Nanobody variants against a FeoA family protein

The target is a FeoA family protein from an unclassified Hydrogenobaculum.

Target sequence: MRLVEATQDKELKIKGYVVKGHNENPGWKRKLISMGIVPGVSVKILRKDDRNMILKVYNSRISICNCLADKVEVE

Starting nanobody, numbered sequentially rather than by an antibody scheme: QVQLQESGGGLVQPGGSLRLSCAASGTTISDHFMGWYRQAPGKERELVASIDSDGDTYYAESVEGRFTISRDNVKNTLYLQMNSLKPEDTAMYYCRDFQANSWGQGTQVTVSS

Here is the predicted structure of the unmutated complex.
Amino acid sequence: MRLVEATQDKELKIKGYVVKGHNENPGWKRKLISMGIVPGVSVKILRKDDRNMILKVYNSRISICNCLADKVEVE
Amino acid sequence: QVQLQESGGGLVQPGGSLRLSCAASGTTISDHFMGWYRQAPGKERELVASIDSDGDTYYAESVEGRFTISRDNVKNTLYLQMNSLKPEDTAMYYCRDFQANSWGQGTQVTVSS
């Protein structure tokens, strides 16, 4: 499922990115990698609204837009 | 406890090549998302290259075509092959294991005539 659609306060494991019909080096992918949102890492949605969410990644809280969360697959 | 140790840095002339190594202990990196970052004086640390568990790679635009990330699962070591080096590549280079949220201590690369 997409991270944007995932349940709040549940431990989620990043599965991968949505790569359909796009180049290998999109700017959003670099941004996600730099933030530590990569396959095999666990995250938790602490808060979300109709535009943004706050994620716990490691021991840090980060904000991402739902547009970026829609690029991420979780399980 | 996880430890990452970088090596292979040094002084090289423009156009030269270096191969960085990152030896890992306390974890097995074969199925980890790994990366190389660099930090030049007065600048923020930036992602240079990464490799996922399936071997898919990512490169910053400034190094694409010149740098190659790879992994040796037998030696539990991450590599960065750096070719066609430029003065702009001068920085401290750091290895990162994303699953362990661990960083190495860095190895200095200096590209100067």
């Amino acid at each position: 499922m997409r991270l944007v659609e995932a349940t709040q306060d549940k431990e989620l494991k990043i599965k991968g990115y949505v790569v359909k019909g796009h180049n290998e080096n999109p700017g959003w992918k670099r941004k996600l990698i730099s933030m530590g949102i990569v396959p095999g890492v666990s995250v938790k949605i602490l808060r979300k609204d109709d535009r943004n969410m706050i994620l716990k990644v490691y021991n840090s809280r980060i904000s991402i837009c739902n547009c970026l969360a829609d690029k991420v697959e979780v399980e | 406890q996880v430890q990452l140790q970088e090596s292979g840095g040094g002084l090289v002339q423009p156009g030269g090549s270096l191969r960085l190594s990152c030896a890992a202990s306390g974890t097995t990196i074969s199925d980890h998302f790994m990366g190389w970052y660099r930090q030049a004086p007065g600048k923020e640390r930036e992602l240079v290259a990464s490799i996922d568990s399936d071997g898919d790679t990512y490169y910053a635009e400034s190094v694409e075509g010149r740098f190659t990330i790879s992994r040796d699962n037998v030696k539990n070591t991450l590599y960065l092959q750096m070719n066609s080096l430029k003065p702009e590549d001068t920085a401290m280079y750091y290895c990162r294991d994303f699953q362990a949220n661990s960083w190495g201590q860095g190895t200095q690369v200096t590209v100067s005539s």

All structures and effects on binding described here are computed, not measured.

Q: In the binder, Y58 of CDR2 rests against target N25, R30 and I33, and Q99 of CDR3 hydrogen-bonds to the backbone of target P39. What does Y58F+Q99H do?

A: The variant is expected to be a stronger binder and becomes the working design. F58 keeps the old contacts and adds target K29, while H99 only grazes target G40. Removing the hydroxyl may suit this patch, but neither replacement can be credited separately.

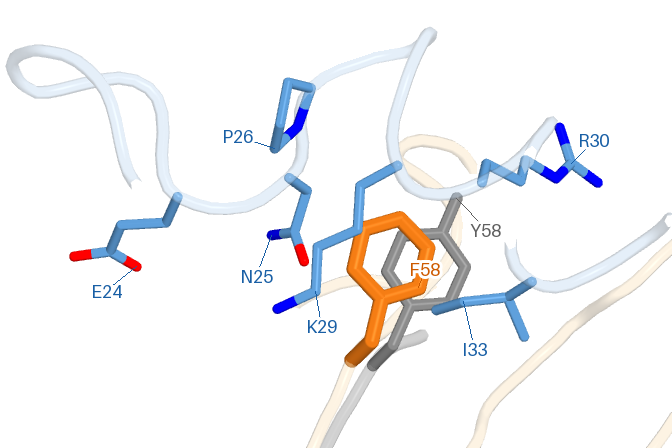
Y58F, with the old side chain in gray, the new one in orange, and target residues including N25, K29, R30 and I33 in blue. Dashes in these pictures mark polar contacts in a single prediction; the text goes by what most predictions agree on, which may be fewer bonds.

Q: In CDR3, R96 hydrogen-bonds to the backbone of target S34. F98 packs against target I33, G36 and V38 and makes a backbone hydrogen bond with target Y58. How does R96L+F98L fare?

A: This one is expected to be a much weaker binder and is dropped. No reliable pose emerges. Leucine cannot supply arginine's hydrogen bond or phenylalanine's flat face, and either loss could matter.

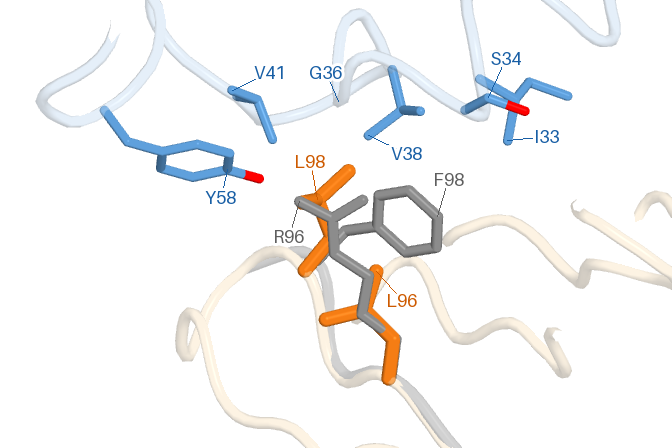
R96L+F98L overlaid on the earlier pose, near target I33, S34, G36 and V38.

Q: What if the binder's F98 ring, lying on target I33, G36 and V38, is changed alone, with F98N?

A: A weaker binder is expected, so F98 stays. N98 keeps target V38 and the backbone bond but loses I33 and G36, and the binder's framework Y37 lets go of target S34. A short polar side chain probably covers this nonpolar surface poorly.

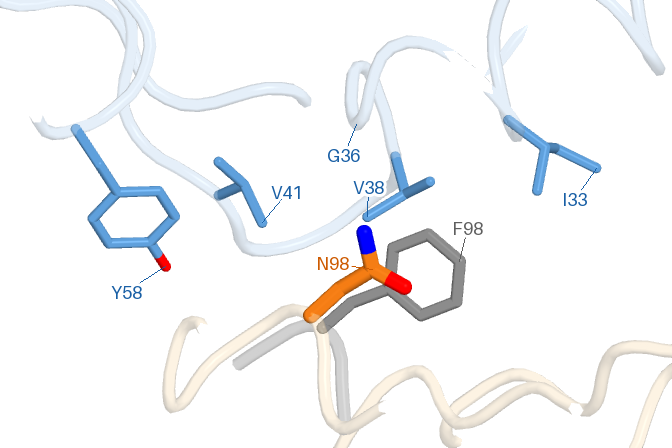
F98N beside target I33, G36 and V38.

Q: And what does F98Y do at that same spot on the target?

A: It is expected to give a stronger binder, and the working design takes it on. Y98 keeps every contact of the phenylalanine and adds a hydrogen bond to the backbone of target I33. The likely benefit is that the new hydroxyl finds a partner at no cost to ring packing.

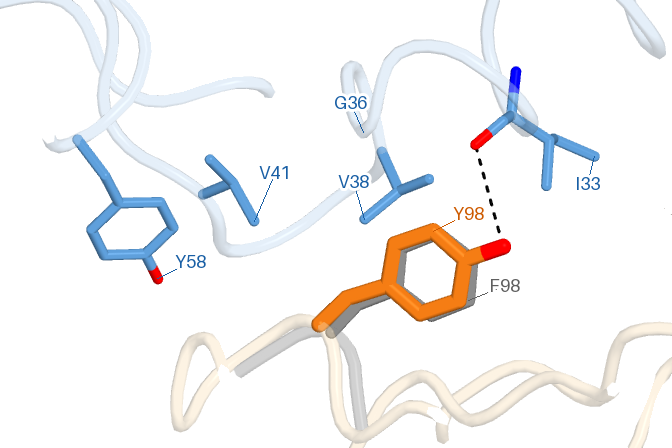
F98Y beside target I33, G36, V38 and V41.

Q: The binder's F58 lies against target N25, K29, R30 and I33, and its Y98 against I33, G36 and V38. What comes of F58E+Y98R?

A: The variant is expected to be a far weaker binder and is set aside. It has no dependable placement on the target. Glutamate might seem to suit K29 and R30, but exchanging two rings for charges probably sacrifices too much packing.

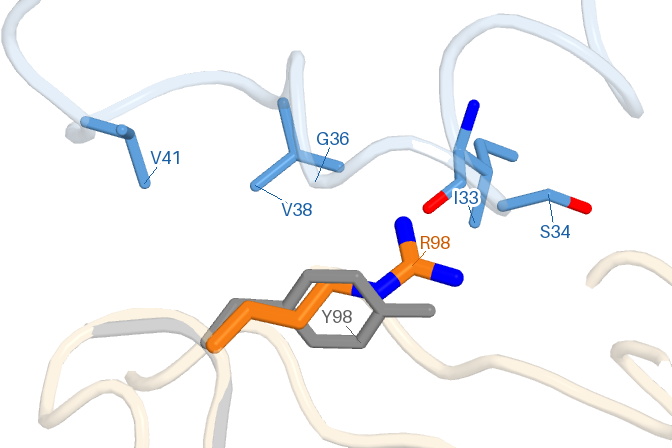
Y98R overlaid on the earlier pose, near target I33, G36 and V38.

Q: Y59 in CDR2 only brushes target N25, while the binder's Y98 hydrogen-bonds to target I33. What about Y59N+Y98F?

A: We expect a weaker binder and keep both tyrosines. N59 has no lasting contact, and F98 packs as before without the bond to I33. The binder's A60 gains target R30, while its H99 loses G40. The result fits the earlier advantage of Y98 over F98, though Y59N may contribute.

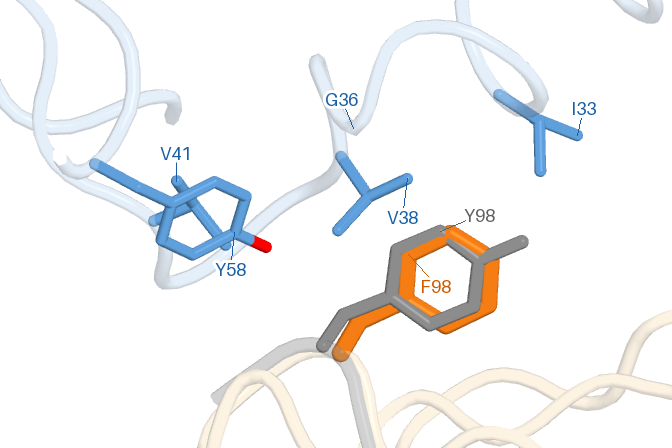
Y98F beside target I33, G36 and V38.

Q: S50 in CDR2 lightly touches target I33, which the binder's F58 also covers along with N25, K29 and R30. How does S50R+F58Y turn out?

A: It is expected to be a much weaker binder and is not kept. The nanobody docks differently, with R50 forming a salt bridge to target E5 near the like-charged R2, and binder Y58 making no steady contact. Since the original pose tolerated tyrosine at 58, the bulky arginine is the likelier cause.

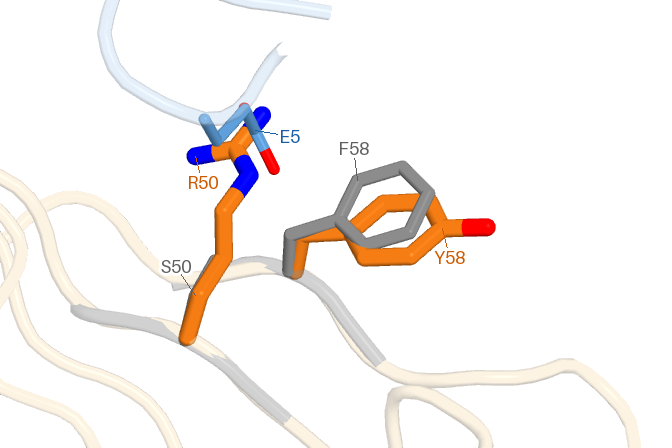
S50R+F58Y near target E5, with the earlier binder overlaid on the variant's pose.

Q: Next to the binder's Y98, which covers target I33, G36 and V38, H99 now touches target G40 and hydrogen-bonds with the P39 backbone and Y58. What does Y98I+H99W do?

A: A far weaker binder is expected, and the working design stands. W99 keeps both bonds and packs on target P39, but I98 loses I33 and G36. The binder's F33 also leaves target I33, although its L47 and A60 gain contacts. Being nonpolar is apparently not enough at 98, though W99 may share the blame.

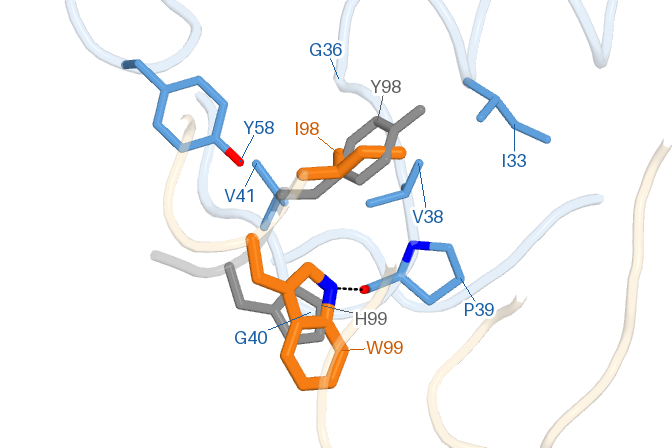
Y98I+H99W among target I33, G36, V38, P39 and G40.

Q: The binder's Y59 skims target N25, and N101 in CDR3 sits against target Y58. What follows from Y59W+N101V?

A: The pair is expected to make a weaker binder and is discarded. W59 packs on target N25 and V101 on target Y58, while the binder's Y98 loses its backbone bond to that tyrosine. These small shifts do not clearly explain the result.

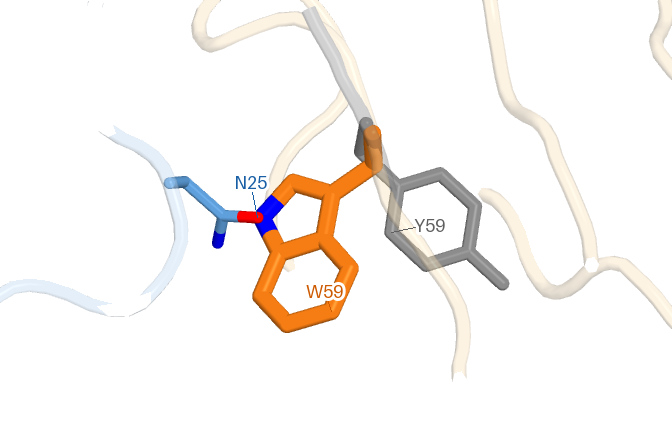
Y59W beside target N25.

Q: F33 in CDR1 covers target I33, V38 and P39, sharing the first two with the binder's Y98. What happens with F33L+Y98I?

A: The variant is expected to be a much weaker binder, so both rings remain. The pose changes, taking L33 to target E5 and I98 to V4 and E5. The two rings plausibly work together to hold the nanobody on the original patch.

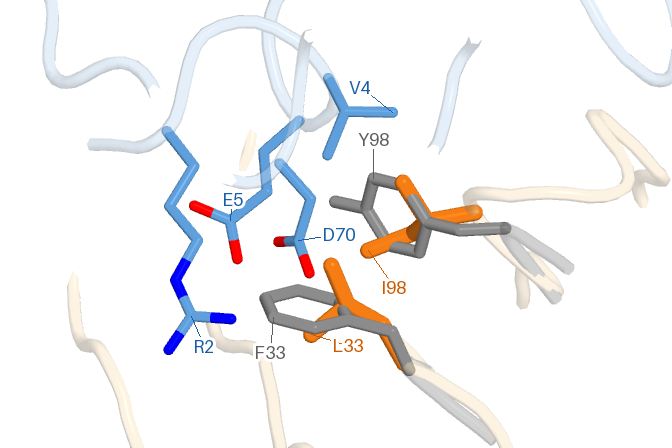
F33L+Y98I near target V4 and E5, with the earlier binder overlaid on the variant's pose.

Q: The binder's F58 and Y98 both touch target I33, with F58 extending to R30 and Y98 to V38. What is the effect of F58Y+Y98K?

A: Again a far weaker binder is expected, and nothing carries forward. The prediction settles on no convincing pose. Tyrosine at 58 was tolerated before, so suspicion falls on lysine, which would put a charge on a nonpolar surface.

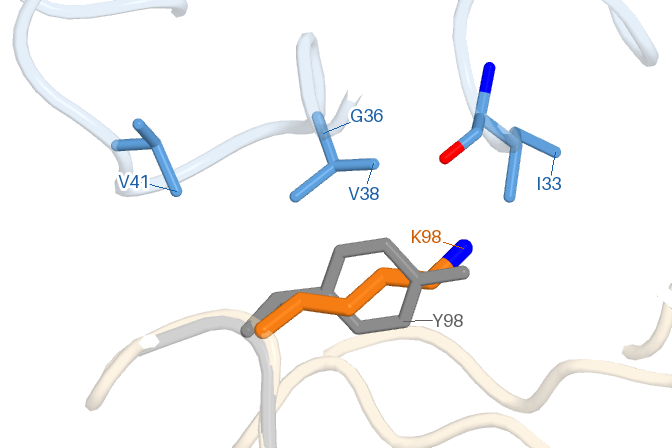
Y98K overlaid on the earlier pose, near target I33, G36 and V38.

Q: The binder's F58 spans target N25, K29, R30 and I33, whereas its N101 touches only target Y58. How does F58L+N101W compare?

A: This variant is expected to be a stronger binder, and both replacements enter the working design. L58 keeps just N25 and R30, but W101 spreads over target G36, V57, Y58, S60 and I62 and hydrogen-bonds to S60. The binder's L47 gains target S34, and its Y98 loses the backbone bond to target Y58. The broad indole ring is the likely source of the gain, although it is never tested alone.

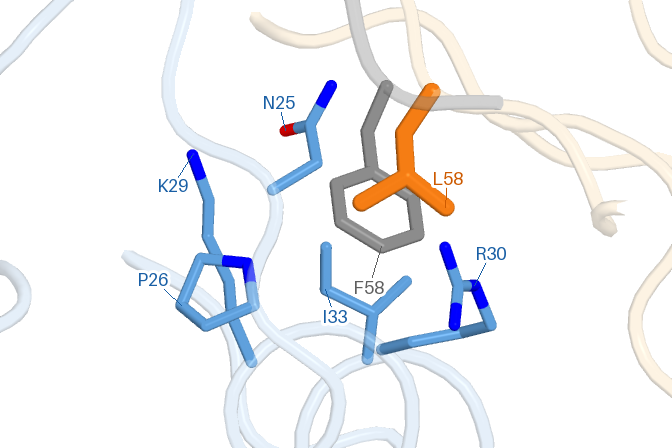
F58L beside target N25, K29, R30 and I33.

Q: The binder's F33 still packs on target I33, V38 and P39, and its Y98 on I33, G36 and V38. What does F33I+Y98R do?

A: It is expected to be a much weaker binder and goes no further. No trustworthy complex is predicted. Even with W101 present, the interface seems unable to absorb a smaller side chain at 33 together with a charge at 98.

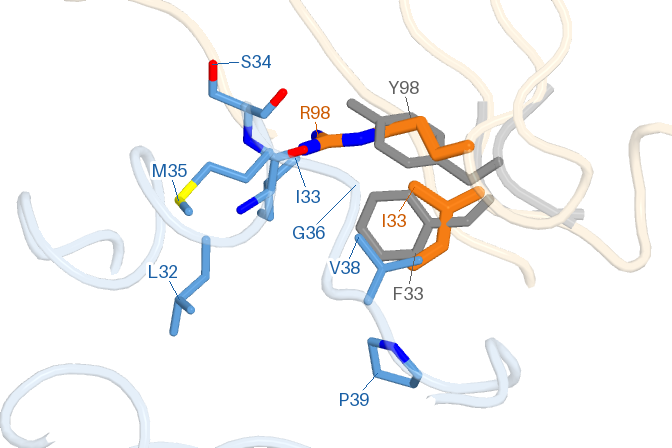
F33I+Y98R overlaid on the earlier pose, near target I33, G36, V38 and P39.

Q: The binder's Y98 both packs on target I33 and bonds to its backbone. What about Y98N alone?

A: A much weaker binder is expected, and Y98 is retained. N98 reaches only target V38, and neighbouring H99 loses target G40. Asparagine can form hydrogen bonds, but it is probably too short to make this one or to replace the ring's packing.

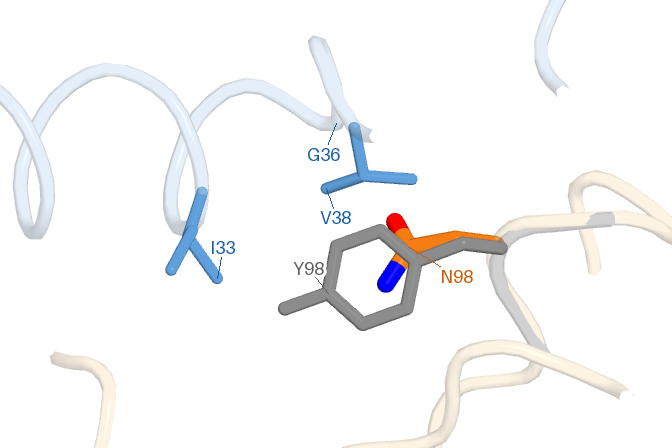
Y98N beside target I33, G36 and V38.

Q: Take the binder's F33 and Y98 once more, both resting on target I33 and V38. Where does F33L+Y98A lead?

A: The variant is expected to be a far weaker binder and is left behind. The nanobody shifts, placing L33 on target R2, V4 and E5, and A98 on V4 and E5 with a backbone bond to K48. The smaller side chains presumably leave too little to anchor the original pose.

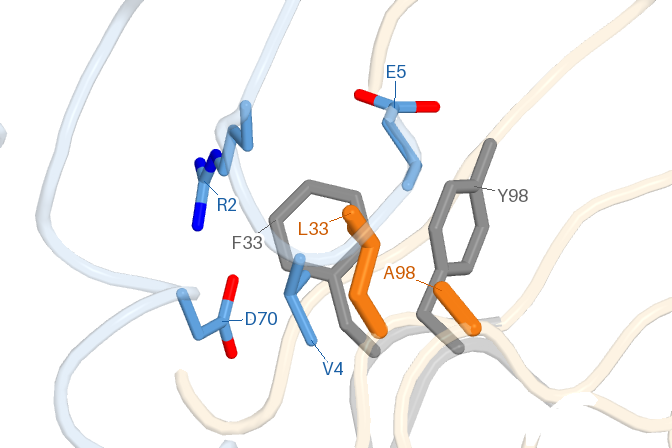
F33L+Y98A near target R2, V4 and E5, with the earlier binder overlaid on the variant's pose.

Q: In CDR3, R96 bonds to the backbone of target S34, and A100 just reaches target Y58. What does R96Q+A100L bring?

A: We expect a much weaker binder and adopt neither replacement. Q96 makes no stable contact, L100 still only grazes target Y58, and the binder's W101 loses target S60 and I62. Arginine's reach may help seat the loop, or leucine may disturb its shape.

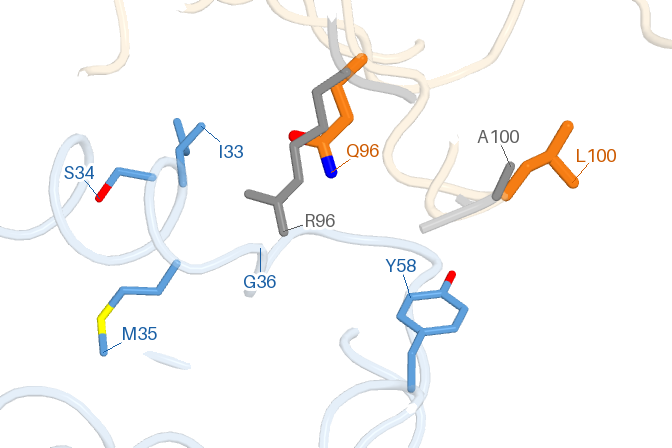
R96Q+A100L near target S34, G36 and Y58.

Q: The binder's Y98 occupies the patch at target I33, G36 and V38, and its H99 meets P39, G40 and Y58. How does Y98W+H99M do?

A: It is expected to be a far weaker binder, leaving the working design unchanged. Its position on the target is uncertain. Tryptophan may be too large where tyrosine fits, but the loss of histidine could also be responsible.

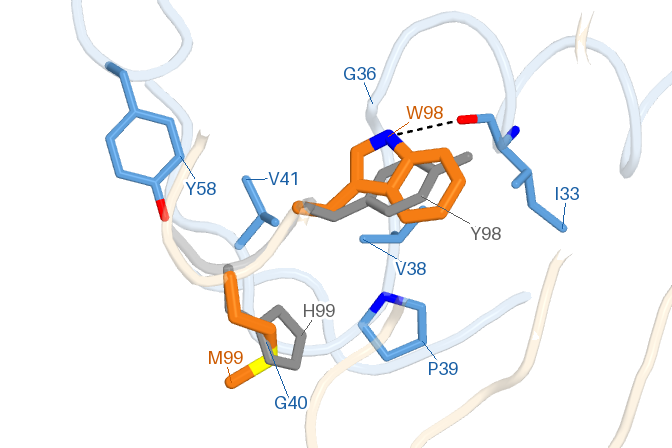
Y98W+H99M overlaid on the earlier pose, near target I33, V38, P39 and G40.

Q: In CDR2, D56 has only a glancing contact with target H22, and L58 packs on target N25 and R30. What is the result of D56L+L58H?

A: A weaker binder is expected, so the variant is dropped. L56 finds no consistent partner, and H58 touches the same residues as leucine did. The contacts offer no clear explanation.

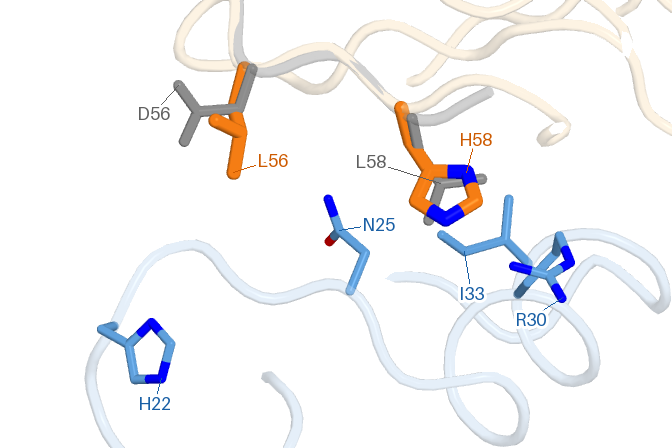
D56L+L58H near target H22, N25 and R30.

The best design overall carries Y58L+F98Y+Q99H+N101W. It is expected to be a much stronger binder than the starting nanobody, and its interface is predicted with confidence.

Final sequence: QVQLQESGGGLVQPGGSLRLSCAASGTTISDHFMGWYRQAPGKERELVASIDSDGDTLYAESVEGRFTISRDNVKNTLYLQMNSLKPEDTAMYYCRDYHAWSWGQGTQVTVSS

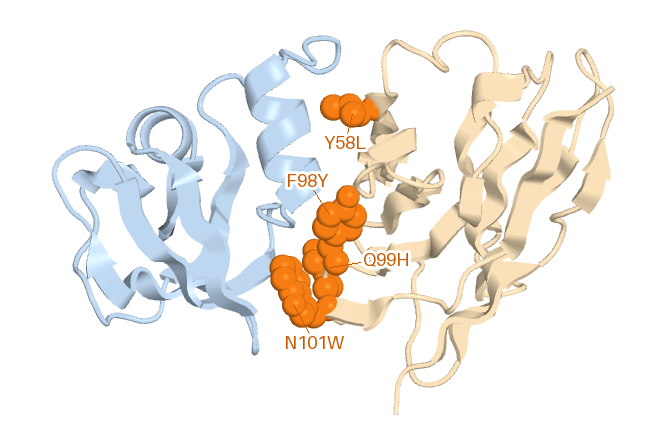
The whole final complex, with the target in pale blue, the binder in pale orange and the side chains that differ from the start as orange spheres.

The predictions favor a binder that covers the target's nonpolar patch at I33, G36, V38 and P39 with aromatic rings while hydrogen-bonding to the nearby backbone. The clearest preference is for tyrosine at binder position 98, with F33 packing alongside it. The binder's R96 and Y37 bond to the backbone of target S34, its L47 packs on I33 and S34, and its H99 bonds to the P39 backbone. Tryptophan at binder position 101 extends the interface to target V57, Y58, S60 and I62, while leucine at 58 suffices against target N25 and R30.

The predictions disfavor small, aliphatic or charged side chains at binder position 98, and possibly tryptophan there too. On the evidence of paired replacements only, they also argue against shrinking F33, replacing R96 or putting arginine at 50.